# Reading nanobody variants against inorganic diphosphatase

Target, inorganic diphosphatase: MSVLVEGVVEWTRGTLDRFVWRGDQVVPYRREAWPAPVNYGCLPGTLNPADQAEVDAVWLGEPLAVGQRVTAVPTGLLTLADGDHKVIFGDLEDHHGGDLLALLAWFPPERGAQLAGPEEAAAWLASLLNSG

Starting nanobody: QVQLVESGGGMVQPGGSLRLSCAASGFTGSIEYDSWVRRAPGKGPEWVSDIDNDEGTTWYADSVKGRFTISRDNAKNTLYLQMNSLKPEDTALYYCARLDVVGGIVMLHWGQGTQVTVSS

Here is the predicted structure of the unmutated complex.
Amino acid sequence: MSVLVEGVVEWTRGTLDRFVWRGDQVVPYRREAWPAPVNYGCLPGTLNPADQAEVDAVWLGEPLAVGQRVTAVPTGLLTLADGDHKVIFGDLEDHHGGDLLALLAWFPPERGAQLAGPEEAAAWLASLLNSG
Amino acid sequence: QVQLVESGGGMVQPGGSLRLSCAASGFTGSIEYDSWVRRAPGKGPEWVSDIDNDEGTTWYADSVKGRFTISRDNAKNTLYLQMNSLKPEDTALYYCARLDVVGGIVMLHWGQGTQVTVSS
């Protein structure tokens, strides 16, 4: 059940200048106090009922360009207690200089970050289509 | 019930050595990796080193490679970080971290941290 999913990069790993997807392009959003530990963005055309916005996405590995479209099979699901889960792309079993640890540590402890596998990611994304 | 407790921090002059320990207890799942992570004043977390559960393969951040050695004593359920040739930029709060799997879920656990200060 491997499904290709397209995302758009909003915030490049290691940078302070964050952008946001506006339905047809990314635009400047704000300058953050800390560099993103991973490439971050969203999945256009999705709706997460937890925050009424596009599903957030993370791409492990090398820096990607803001606005870059990436189509891949999800490799994991980062779950948060408030339901604002993030879909993970990239190799979860490869040591990328602590990328996975940095990602999990990025969230305050009360958000309860946990990492589940690709089957959980696919099931969760499918559940959003059904509630849609 | 799970617990990670760091010890062995302290003040040391540049060029000195310290050995950090991390005692683990209460874990029932399979262990993926044990890690050391540090947080310098005014900075976010910086990964230092990993050791995997089965074969003891180790990985290091470039900033510490050749100076720090991670190891684990499975009989004592204790993780170690030997730090040699310490520099002022190694000053930080050092945490041990464990990634384990329970029921197919990967979870990150942290200790409380132990302070390392390198100064003249």

The target site comprises loop residues L92 to H95, G97, G98 and G117, helical residues L100, L101, L104 and A105, and strand residues Q114 to A116. Numbering is sequential along each chain, without an antibody scheme.

All structures here are computer models, and all binding effects are predicted from them, not measured. Each variant is built on and compared with the reference, the best design so far.

## M107I

Problem: Binder M107, in CDR3, has no assignable contacts because the starting design cannot be docked reliably. Is M107I predicted to be a stronger binder or a weaker one?

Solution: A weaker one. Its placement is also uncertain, so contacts cannot explain why.

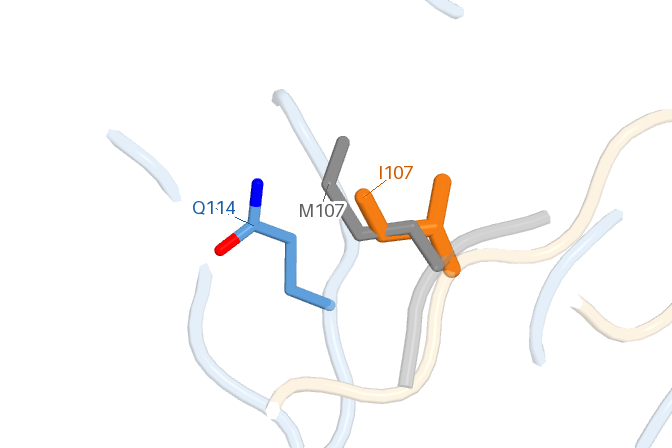
M107I beside target Q114, with the old side chain gray, the new one orange and the target blue. Only one of the repeated predictions is pictured each time, with dashes for its possible hydrogen bonds; the text goes by what most predictions agree on, which may be fewer bonds.

## D50R/L99I/V106L/L108R

Problem: Binder D50 lies in CDR2 and the others in CDR3, all without known partners. Is predicted binding gained or reduced?

Solution: Reduced. No dependable binding mode emerges to suggest a cause, and the start remains the reference.

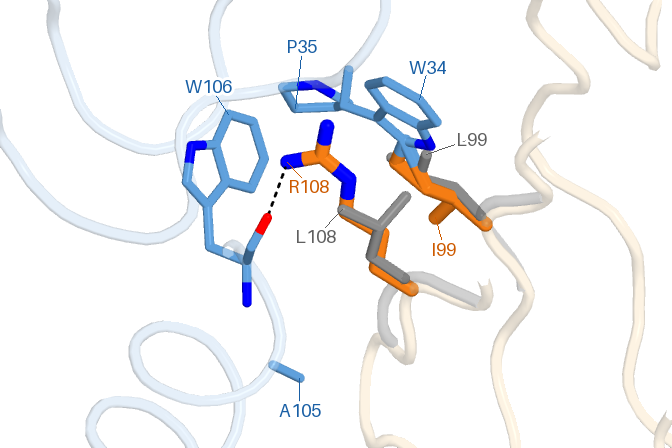
L108R and L99I, with the designs superposed, near target W34, P35, A105 and W106.

## E32L/S35T/T57K/M107I

Problem: These mutations span CDR1 (E32, S35), CDR2 (T57) and CDR3 (M107), again without established contacts. Keep, cut, or indifferent?

Solution: Keep; predicted binding improves greatly, making this the reference. Binder T35 rests against target L101, I107 meets target Q114, and L32 grazes target L100, while K57 has no lasting partner. Added nonpolar surface plausibly suits the helix's leucines, but no single mutation can take credit, and M107I alone is unfavorable.

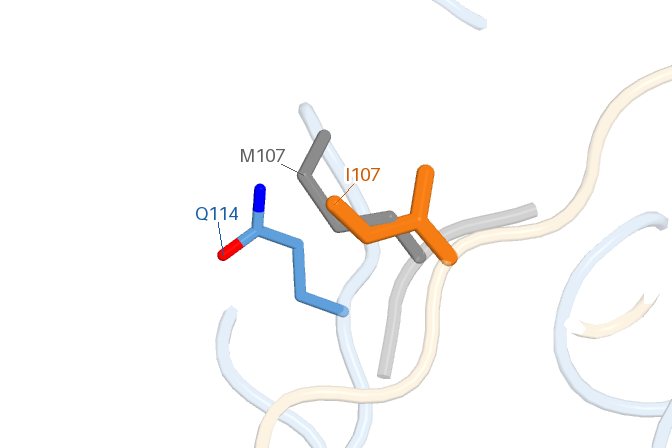
M107I beside target Q114.

## L108I

Problem: Binder L108, in CDR3, nestles against target L101, L104 and A105. Which direction does modelled binding move with isoleucine?

Solution: Sharply downward, with no reliable placement. Isoleucine branches closer to the backbone and probably fits this helix poorly despite being similarly hydrophobic.

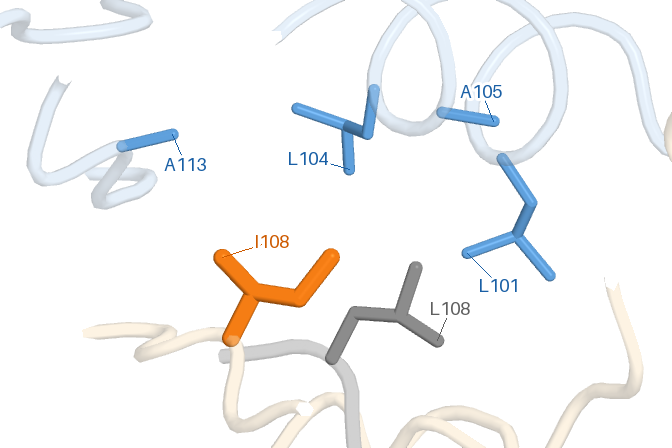
L108I with target L101, L104, A105 and A113.

## N53D

Problem: Binder N53, in CDR2, makes no persistent target contact. Is N53D expected to increase affinity?

Solution: Yes, an increase is expected, and N53D joins the reference. D53 has no consistent partner either, so contacts leave the gain unexplained.

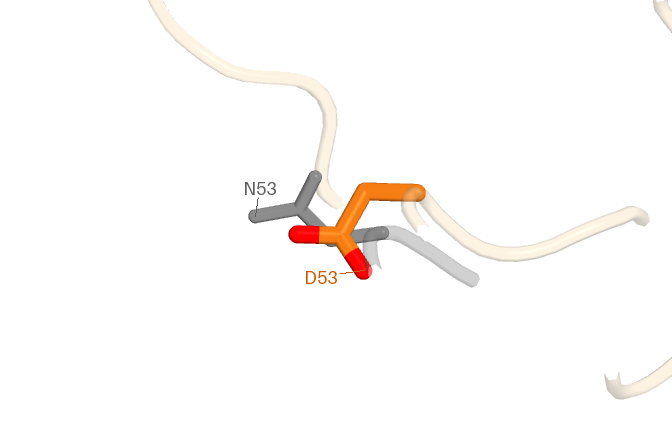
N53D, with no target residue close enough to draw.

## S30K/Y33E/T35S/V106L

Problem: In CDR1, S30 has no regular partner, Y33 hydrogen-bonds to the target backbone at E93 and H95, and T35 touches target L101. In CDR3, V106 contacts target L115. Should we expect a stronger binder or a weaker one?

Solution: A much weaker one. E33 bonds to target H95 but not E93, S35 only brushes target L101, and L106 retains valine's contacts. Binder W59 gains target H96, but V37 loses target L101, and target H95 loses W47's packing and D50's hydrogen bond. A loosened hold on loop and helix may be responsible.

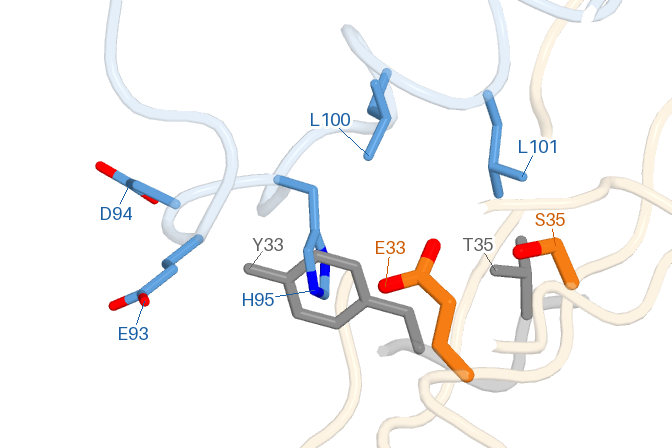
Y33E and T35S with target E93, D94, H95, L100 and L101.

## D50Y/W59Q/I105Y/V106L

Problem: In CDR2, D50 and W59 touch target H95, with D50 also hydrogen-bonding to it. In CDR3, I105 and V106 line the target strand. Is computed binding gained or reduced?

Solution: Greatly reduced. The nanobody shifts: Y50 meets target G97 and L101, Q59 disengages, Y105 keeps only target A116, and L106 stays on target L115. Lost contacts around H95 are a plausible cause, though the mutations are not separated here.

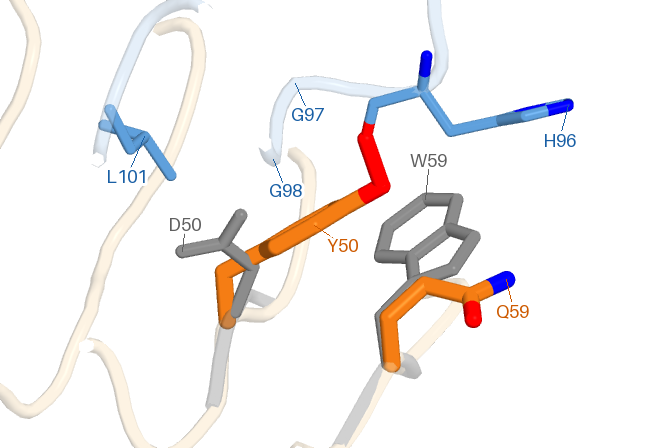
D50Y and W59Q, with the designs superposed, near target H96, G97, G98 and L101.

## V106L

Problem: Binder V106 lies against target L115, and their backbones share a hydrogen bond. What is your call on leucine alone: keep, cut, or indifferent?

Solution: Cut; predicted binding worsens greatly, and the docking becomes uncertain. The longer side chain may disturb the close fit that backbone pairing needs.

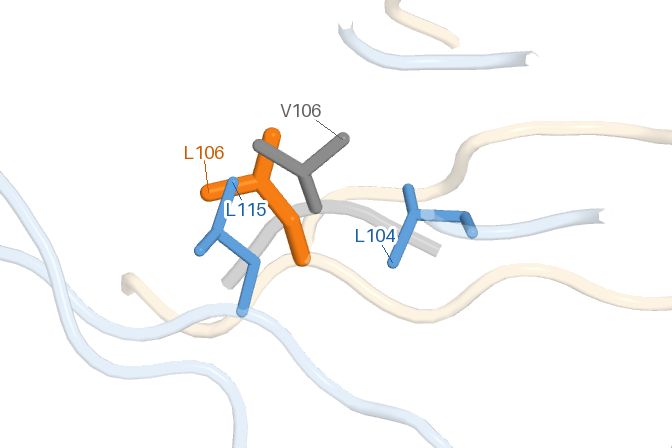
V106L with target L104 and L115.

## I105K

Problem: Binder I105, in CDR3, covers target Q114 and A116. Which way does predicted binding move with lysine?

Solution: Downward. K105 touches the same residues, while binder W47 loses target H95. A flexible, charged side chain probably suits this uncharged patch less well.

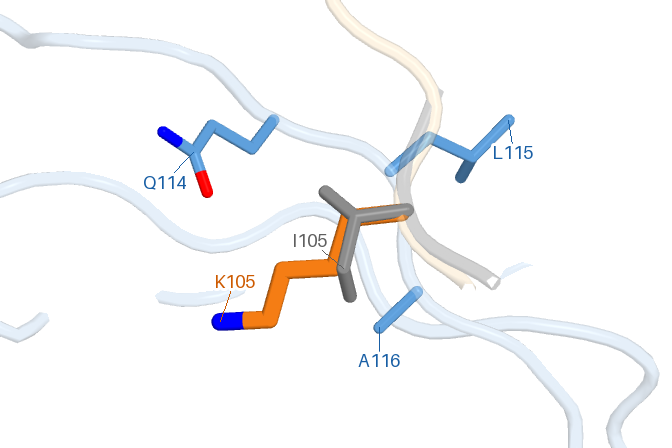
I105K with target Q114, L115 and A116.

## L32F/L99F/G104Y/L108R

Problem: Binder L32 skims target L92 and L100, L99 skims the helix, and G104 skims target L115 to G117. Binder L108 sits against the helix. Are these four mutations expected to increase affinity?

Solution: No; a large decrease is expected, with no trustworthy arrangement. Every replacement is bigger, and arginine brings charge to a hydrophobic surface, so crowding or charge burial could contribute.

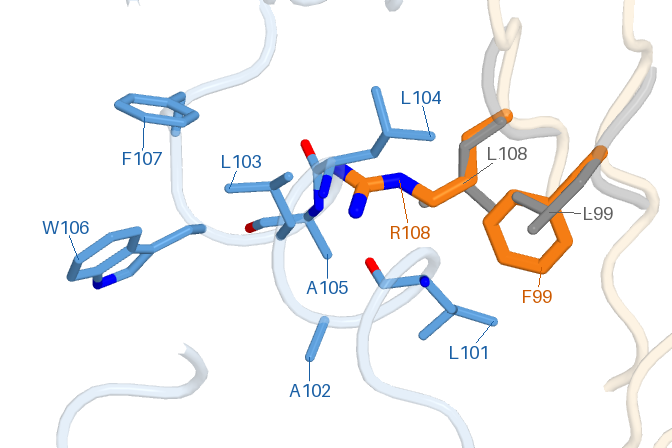
L108R and L99F, with the designs superposed, near target L101 to F107.

## Y33E/D50H/W59Q/L108I

Problem: Binder Y33, D50 and W59 gather around target H95, while binder L108 contacts the helix. Is this variant modelled as stronger or weaker?

Solution: Far weaker, and its position is unresolved. L108I alone is very costly, so the other mutations' share is unclear.

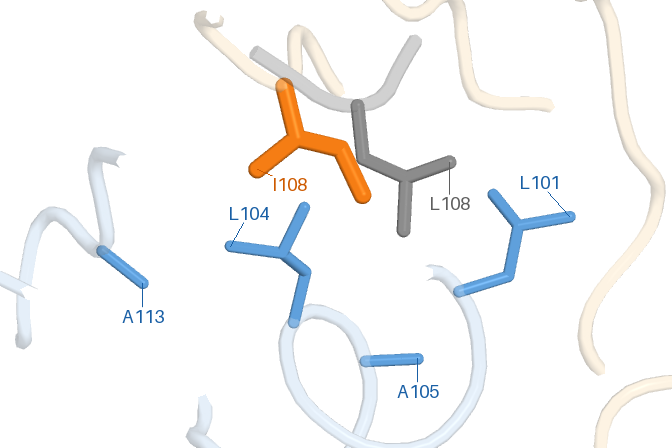
L108I with target L101, L104, A105 and A113.

## V106R

Problem: Binder V106 offers a small nonpolar side chain to target L115. Is predicted binding gained or reduced with arginine?

Solution: Heavily reduced. R106 keeps the L115 contacts, forms a salt bridge with target E93 and hydrogen-bonds to the backbone of target L92. However, the nanobody shifts, and its V37 and L108 leave target L101. The new polar bonds apparently cannot repay that lost packing.

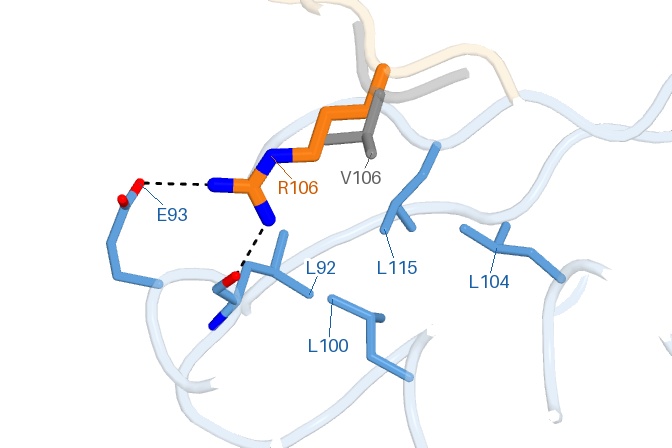
V106R with target L92, E93, L100, L104 and L115.

## V106W

Problem: Tryptophan now replaces the same binder valine beside target L115. Keep, cut, or indifferent?

Solution: Cut; computed binding is far worse. W106 preserves the backbone bond and touches target L92, L115 and A116. Meanwhile, target L101 trades binder T35, V37 and L108 for Y33, D50 and L99. The bulky ring likely forces a poorer fit around the helix.

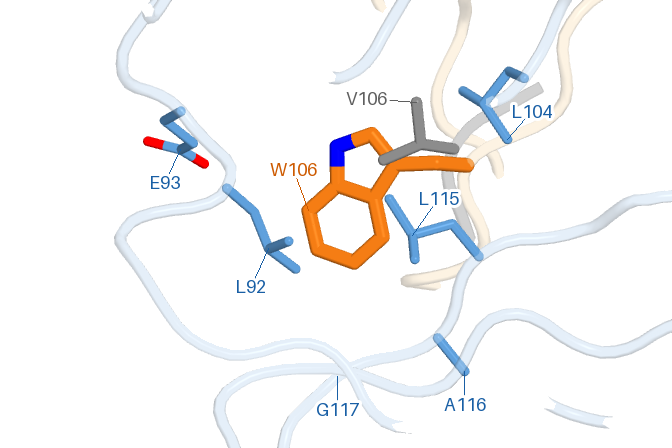
V106W with target L92, E93, L104 and L115 to G117.

## L32F

Problem: Binder L32, in CDR1, only just reaches target L92 and L100. Which direction does modelled binding move with phenylalanine?

Solution: Steeply downward, leaving no convincing docking. Light contact need not mean spare room, and the rigid ring may not fit.

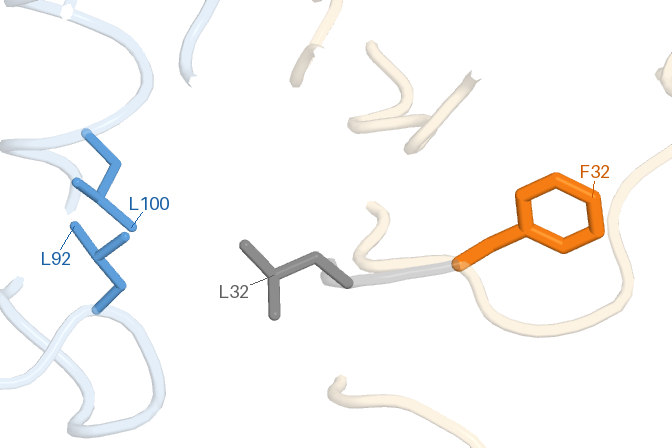
L32F, with the designs superposed, near target L92 and L100.

## Y33H

Problem: Binder Y33 leans on target H95 and hydrogen-bonds to that loop's backbone. Is histidine expected to increase affinity?

Solution: No; a large drop is expected, and the complex becomes ill-defined. Histidine, like glutamate, probably lacks the reach to reproduce tyrosine's backbone bonds.

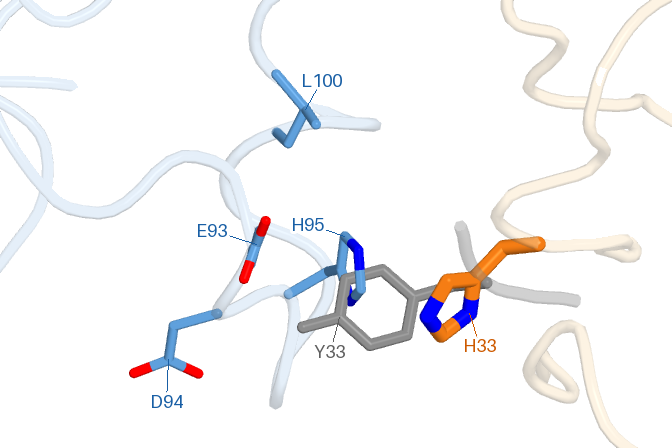
Y33H with target E93, D94, H95 and L100.

## D50S

Problem: Binder D50 touches and hydrogen-bonds to target H95. Does serine make a stronger or a weaker predicted binder?

Solution: A far weaker one, with no settled placement. A carboxylate is a good partner for histidine, and short, neutral serine presumably cannot stand in.

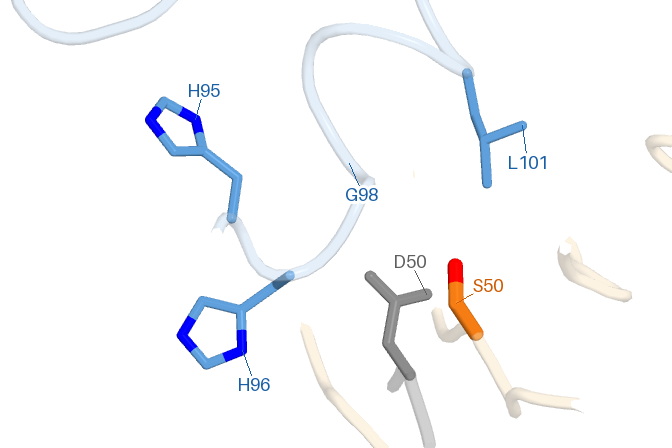
D50S with target H95, H96, G98 and L101.

## What this target wants

The best design carries E32L/S35T/N53D/T57K/M107I. It is predicted to bind far better than the start, with moderate confidence in its interface.

Final sequence: QVQLVESGGGMVQPGGSLRLSCAASGFTGSILYDTWVRRAPGKGPEWVSDIDDDEGKTWYADSVKGRFTISRDNAKNTLYLQMNSLKPEDTALYYCARLDVVGGIVILHWGQGTQVTVSS

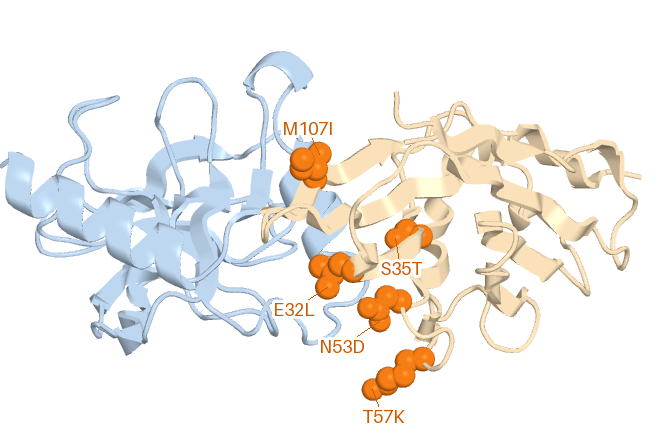
The final complex, with the target pale blue, the binder pale orange and side chains differing from the start as orange spheres.

At the target loop, the predictions favor surrounding H95 with binder Y33 and D50 for hydrogen bonds, and W47 and W59 for aromatic packing. At the helix, they favor nonpolar contact with target L101 from binder T35, V37, L108 and W110, with leucine's shape preferred at 108. Along the strand, they favor hydrophobic I105 and I107 flanking a compact V106, whose backbone pairs with target L115. Aspartate is also preferred at binder position 53, without steady contact.

The predictions disfavor enlarging binder L32 or V106, shortening Y33 or D50, and placing lysine at 105. Extra contacts appear not to help when they disrupt the packing around target L101.